A phenylalanine lies exposed on a helix of our target, a four helix bundle protein from a Flavobacteriales bacterium, with polar and charged side chains nearby.

Target sequence: MPLHFDNVRKAVHAMLNDVVEQGFKHSLEFPNDSESAHKIIENANTSLTDIINFARKDNLMHNADVKQEAFRHTIKQAEKTSLKLLSEIQQMRRHQIMTKHKLKKSDLVTK

Starting minibinder, 86 residues: DEKVIVAINYLEGAIRQAGKLINVDKEYFEKAMEVIEKLIPELKEAVKKSPTAKENFEFVMNIAIETGGEDTRKIAEEVKRRVLGN

Structure prediction before any mutation:
């Protein structure tokens, strides 16, 4: 199936928007860590903008096979970027959960 | 402007979370709606000033409407109406 620029734009947006949504969710659940979430959201938005702009330039290519390969590479790049950033959010979440668990343990003095 | 595009994408994240929380967690739903309500007037001014901001806003809202569940879609449609308002 041939990829068109509109398909690439929508796919890249969806992948990076998953990061934005998870970052927003993190900021709701852990308001004291909202700055970390906002940094990841900014990274996702910068990556989204850059990737779409490169795809827009690739769309000007005359050779259909070269353009198709460039679009496939762009999709993979967005996927890799989104998975990396999602992993970073999950690490932040695990850290926040562990911090809360550690504090609850110190509050429980049972002996 | 890059700040406007960041705000548009953040708004989408808030809308999708609000749609998922509306029947699940009232406190977090209201927090997501507070963010949405704060961004609407800012983006209303931005789309008036910038055709690029308007195009990006419409693209993002249409994606949320097309791919969202019923509650997300309803919120996205209302936000779209308020930002682009007649």
């Amino acid at each position: 199936m041939p990829l068109h620029f509109d398909n690439v734009r929508k796919a890249v947006h969806a992948m990076l928007n998953d990061v934005v949504e998870q970052g927003f969710k993190h900021s709701l659940e852990f308001p004291n860590d909202s700055e970390s979430a906002h940094k990841i959201i900014e990274n996702a938005n910068t990556s989204l903008t850059d990737i779409i702009n490169f795809a827009r330039k690739d769309n000007l290519m005359h050779n259909a096979d070269v353009k198709q390969e460039a679009f496939r590479h762009t999709i993979k790049q967005a996927e890799k970027t989104s998975l990396k950033l999602l992993s970073e959010i999950q690490q932040m979440r695990r850290h926040q959960i562990m911090t809360k668990h550690k504090l609850k343990k110190s509050d429980l003095v049972t002996k | 402007d890059e700040k406007v595009i960041v705000a548009i994408n953040y708004l989408e994240g808030a809308i999708r979370q609000a749609g998922k929380l509306i029947n699940v967690d009232k406190e977090y739903f209201e927090k997501a709606m507070e963010v949405i309500e704060k961004l609407i007037p800012e983006l209303k001014e931005a789309v008036k000033k910038s055709p690029t901001a308007k195009e990006n806003f419409e693209f993002v809202m249409n994606i949320a409407i097309e791919t969202g569940g019923e509650d997300t879609r309803k919120i996205a449609e209302e936000v779209k109406r308020r930002v682009l308002g007649n």

That phenylalanine is target F24, and binder helices 1 and 2 meet around it, while helix 3 lies against target R9, K10 and H13. Every structure here is a computer prediction, and every effect reflects a score of the modelled interface, unconfirmed by experiment.

## Round 1: K31V

Binder K31, on helix 2, only grazes target L28. What happens if it becomes valine?

Result: Predicted binding is greatly reduced, and the binder has no reliable placement. So light a contact hardly explains this, though valine's low helix propensity may contribute. K31 stays.

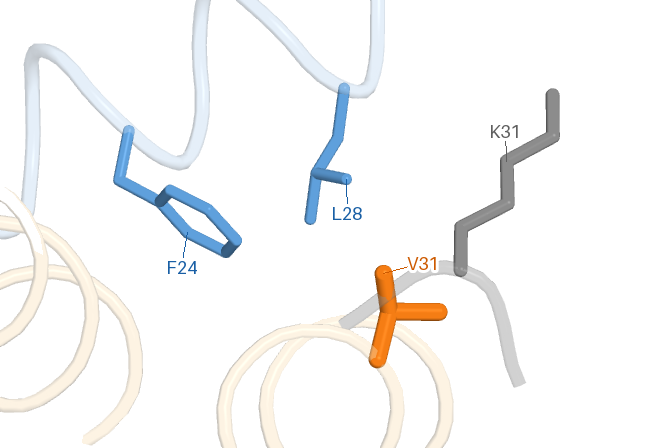
K31V overlaid on the earlier pose, with the old side chain gray, the new one orange, and target F24 and L28 blue. In every panel, a dashed line is a polar contact in that particular model; only those that persist from model to model count as bonds in the text.

## Round 2: N62D

On helix 3, binder N62 has no lasting contact with the target. Does a negative charge here matter?

Result: Predicted binding is essentially unchanged. Aspartate finds no partner either, which probably explains the indifference, and the working design keeps N62.

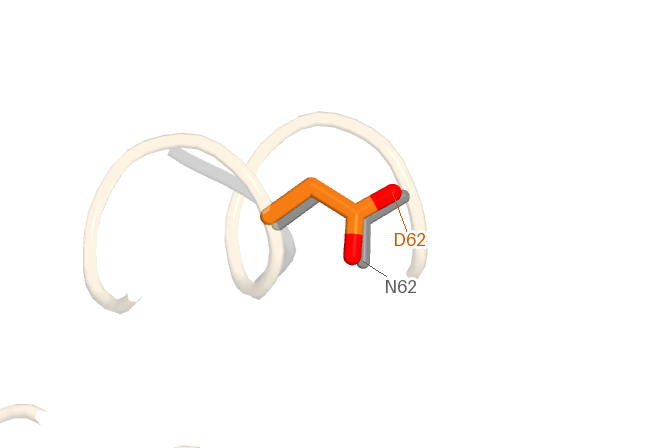
N62D, with no target residue near enough to draw.

## Round 3: K20G+E66S

Binder K20, on helix 1, forms a salt bridge with target E21, while binder E66, on helix 3, brushes target K10. What follows from shrinking both?

Result: The pair is predicted to destabilize the complex severely and is dropped. No dependable pose emerges. Losing the bridge and putting flexible glycine in a helix are plausible causes, but the mutations cannot be separated here.

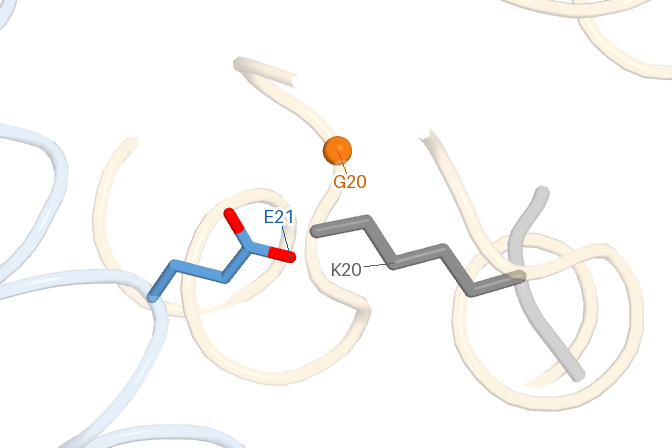
K20G overlaid on the earlier pose, beside target E21.

## Round 4: E66Y

Suppose binder E66 alone changes. How does tyrosine fare at its glancing contact with target K10?

Result: It is inferior by the score, so E66 remains. Tyrosine makes no steady contact and the binder shifts, losing the hydrogen bond from its E12 to target N17 and the packing of its F59 against target K10. Glutamate's attraction to that lysine may help align helix 3.

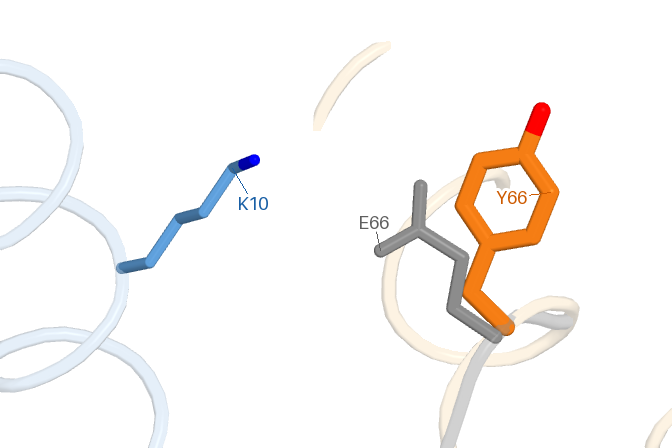
E66Y near target K10.

## Round 5: I5D

Binder I5, on helix 1, skims target T49. What does aspartate do in its place?

Result: The mutation is predicted to diminish binding and is set aside. Aspartate just reaches target N45. These faint contacts offer no clear explanation.

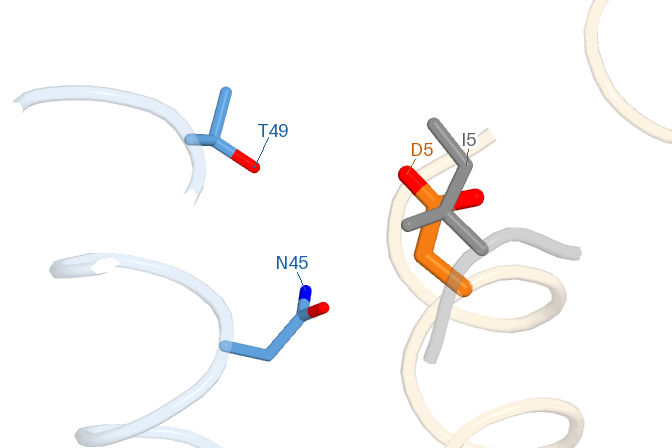
I5D with target N45 and T49.

## Round 6: E12G

Binder E12, on helix 1, hydrogen bonds to target H13 and N17 and rests against the latter. What if its side chain goes?

Result: Predicted binding is reduced, and E12 is retained. Glycine holds no contact, and binder V60 leaves target H13, although binder V6 gains target E42. The lost hydrogen bonds likely outweigh that gain.

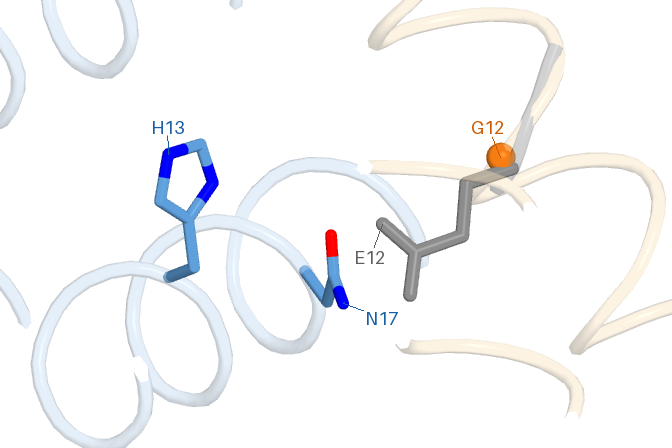
E12G opposite target H13 and N17.

## Round 7: Y10F

Binder Y10, on helix 1, nestles against target F24, H38 and I41 and hydrogen bonds to H38. What comes of removing its hydroxyl?

Result: Predicted binding is improved, and Y10F enters the working design. The ring still lies against target F24 and I41 without the hydrogen bond, suggesting that nonpolar packing is this position's main contribution.

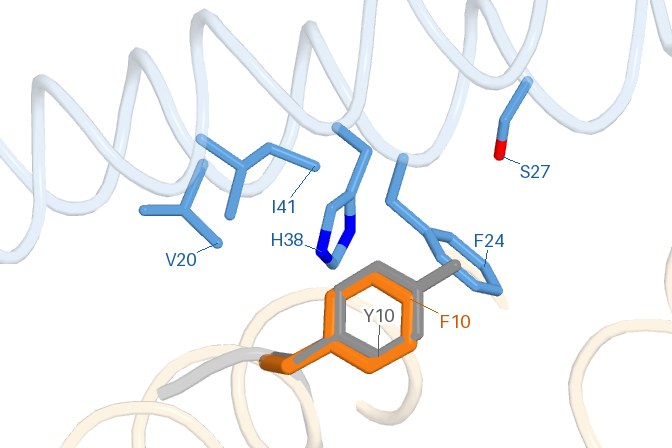
Y10F among target V20, F24, S27, H38 and I41.

## Round 8: A14D+L21F

On helix 1, binder A14 sits against target F24, and binder L21 lightly touches target L28. How are an acid and an aromatic ring received?

Result: The variant is far inferior by the score and is discarded, with no trustworthy pose. Pressing a charge against target F24 is probably costly, though the bulkier residue at binder position 21 may share the blame.

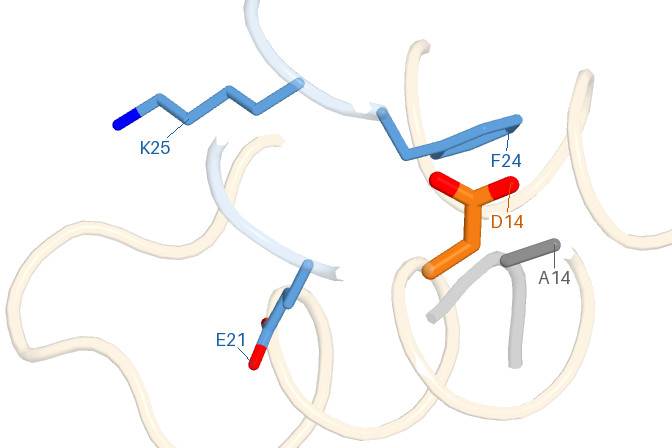
A14D overlaid on the earlier pose, with target E21, F24 and K25.

## Round 9: V6H+G13I

Also on helix 1, binder V6 leans on target N45, and binder G13 is just within reach of target N17, E21 and F24. What happens when both grow?

Result: Predicted binding is sharply reduced, and neither mutation is kept. The binder cannot be placed with confidence. Isoleucine may crowd a spot where glycine lets the helices approach, but it is not tested alone.

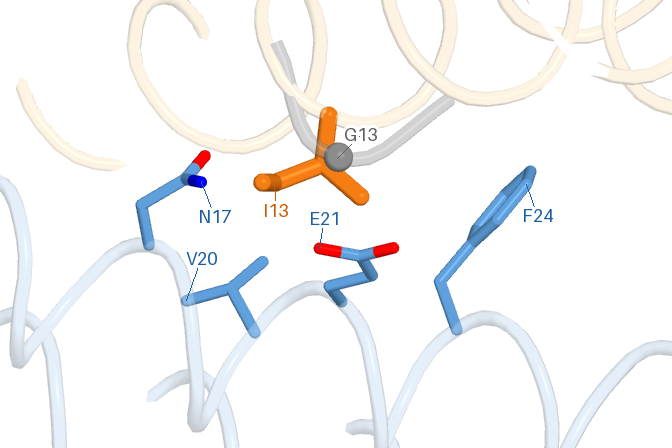
G13I facing target N17, V20, E21 and F24.

## Round 10: Y28K

Binder Y28, on helix 2, lies against target L28 and E29 in the working design. How does lysine compare?

Result: It is predicted to boost binding greatly, and Y28K is carried forward. Lysine only brushes the same residues, so contacts do not explain the gain. A positive charge near target E29 may offer favorable electrostatics.

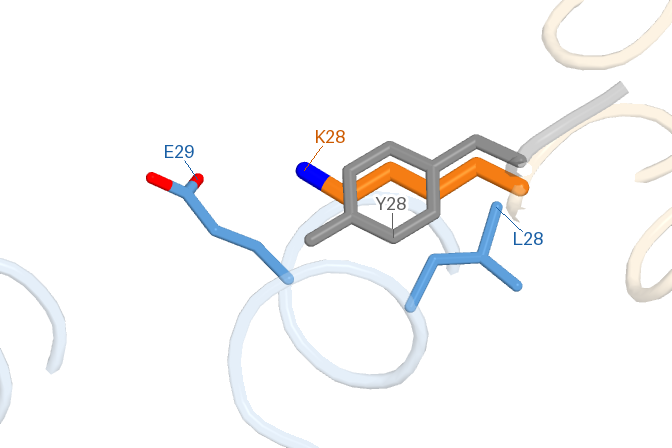
Y28K beside target L28 and E29.

## Round 11: K20A

Return to the salt bridge between binder K20 and target E21. What does alanine do here, with nothing else changed?

Result: It is predicted to destabilize the complex strongly, leaving no convincing pose, and K20 stays. Because alanine suits helices, the missing bridge is a likelier cause than backbone flexibility, and it could also account for round 3.

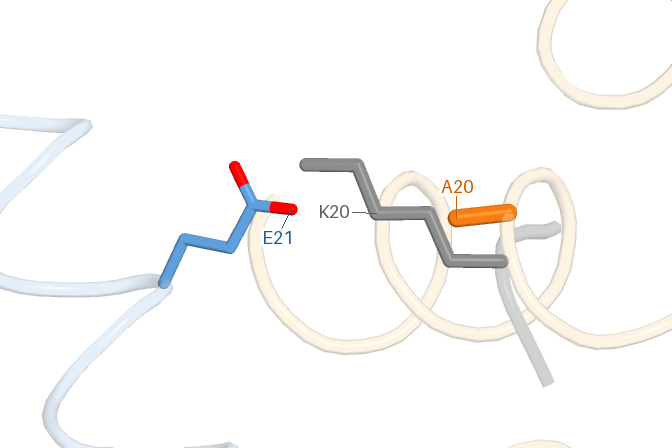
K20A opposite target E21.

## Round 12: F10Y+N56H

In the working design, binder F10 contacts target F24, H38 and I41, and binder N56, on helix 3, hydrogen bonds to target R9. What if the hydroxyl returns and position 56 becomes histidine?

Result: The pair is superior by the score, and both join the working design. Y10 regains its hydrogen bond to target H38, while H56 grazes target R9 and H13. Binder E12 loses its hydrogen bond to target N17, and binder V60 and I63 lose their packing against target H13. Since round 7 favored phenylalanine, histidine may be the contributor, but the background has changed and no variant isolates it.

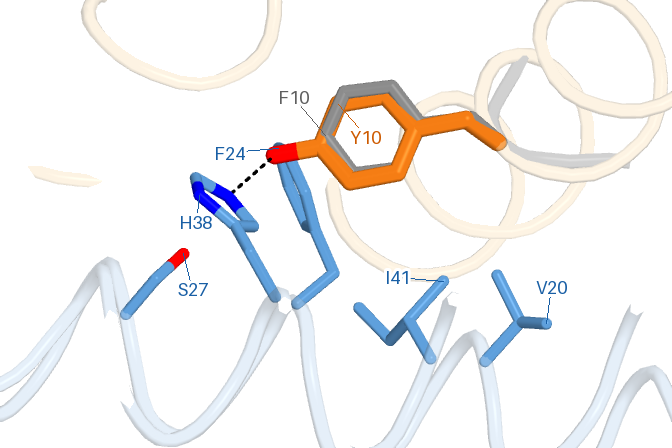
F10Y among target V20, F24, S27, H38 and I41.

## Round 13: Q17K

Binder Q17, on helix 1, hydrogen bonds to target E21 and fits against E21, F24 and K25. How does a positive charge fare among them?

Result: Predicted binding is heavily reduced, with no reliable pose, so Q17 remains. Lysine might pair with target E21, but it would also sit near target K25 and binder K20. A neutral amide probably suits these mixed charges better.

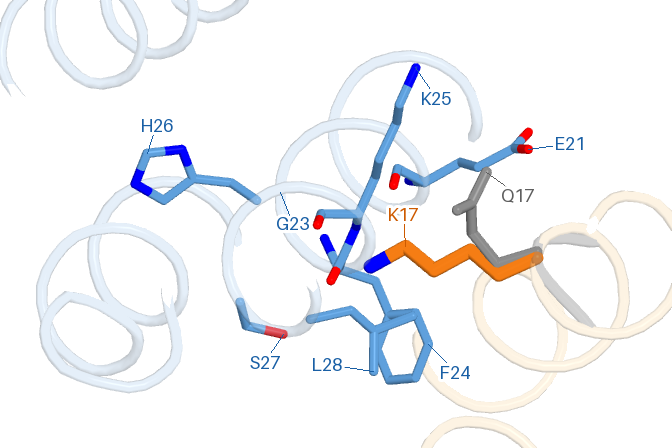
Q17K overlaid on the earlier pose, with target residues including E21, F24 and K25.

## Round 14: E2N

Binder E2, at the start of helix 1, has no persistent target contact. Does removing its charge register?

Result: Predicted binding is about the same, and E2 is left in place. Asparagine is equally unengaged, as expected outside the interface.

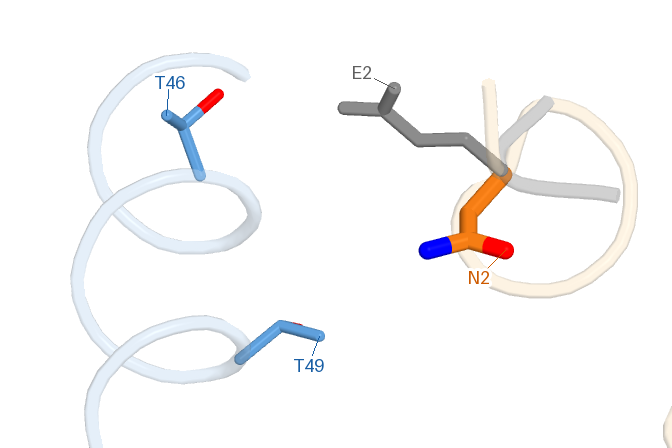
E2N with target T46 and T49.

## Round 15: E12I+E66K

Binder E12 now hydrogen bonds to target H13 and rests on N17, while binder E66 skims target K10. What follows from replacing both acids?

Result: The pair is predicted to diminish binding and is not adopted. Isoleucine keeps the packing without the hydrogen bond, and lysine has no steady partner. Binder V6 leaves target N45, binder N9 gains target V20, and binder R16 gains packing with target N17 and a salt bridge to D18. Either mutation could be responsible, since rounds 4 and 6 each favored glutamate.

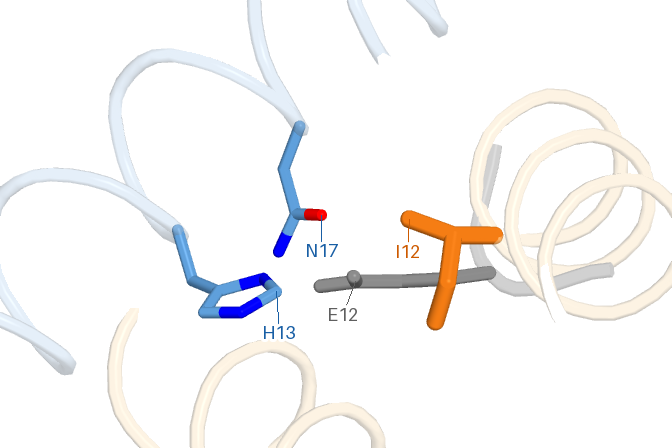
E12I opposite target H13 and N17.

## Round 16: R16L

Binder R16, on helix 1, lies along target E21. What does leucine make of that contact?

Result: It is far inferior by the score, so R16 stays. Leucine still touches target E21, binder N9 gains packing with target N45, and binder E12 recovers its hydrogen bond to target N17. The contacts do not explain the drop, but losing a positive charge beside an acid might.

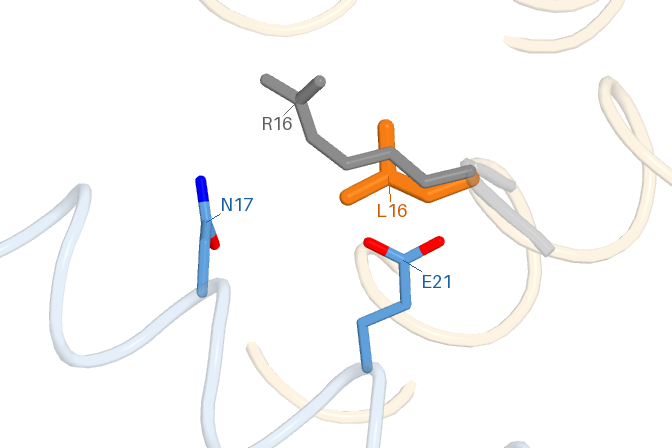
R16L near target N17 and E21.

## What the target wants

The best design comes from round 12 and carries Y28K+N56H, with position 10 back at tyrosine. Its predicted binding is greatly improved over the start, and its interface is modelled with confidence.

Final sequence: DEKVIVAINYLEGAIRQAGKLINVDKEKFEKAMEVIEKLIPELKEAVKKSPTAKEHFEFVMNIAIETGGEDTRKIAEEVKRRVLGN

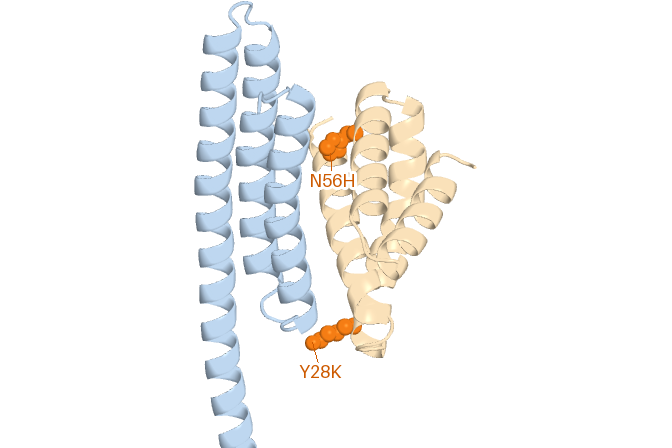
The final complex, with the target pale blue, the binder pale orange, and side chains that differ from the start as orange spheres.

The predictions favor a nonpolar cover for target F24: an aromatic ring at binder position 10, with A14 and the untested A32 and V35 alongside. Around target E21, they favor positive R16 and K20 and neutral Q17 on the binder. They also prefer binder glutamates at 12, by target H13, and at 66, near target K10, and lysine over tyrosine at 28, near target E29. Binder N9, E55 and F59 make further contacts but are never varied.

The predictions argue against removing the positive charges beside target E21 or adding one at binder position 17. Paired mutations caution, less firmly, against bulk at binder position 13 and an acid at 14. Even lightly touching positions deserve care, since aspartate at binder position 5 and valine at 31 both reduce predicted binding.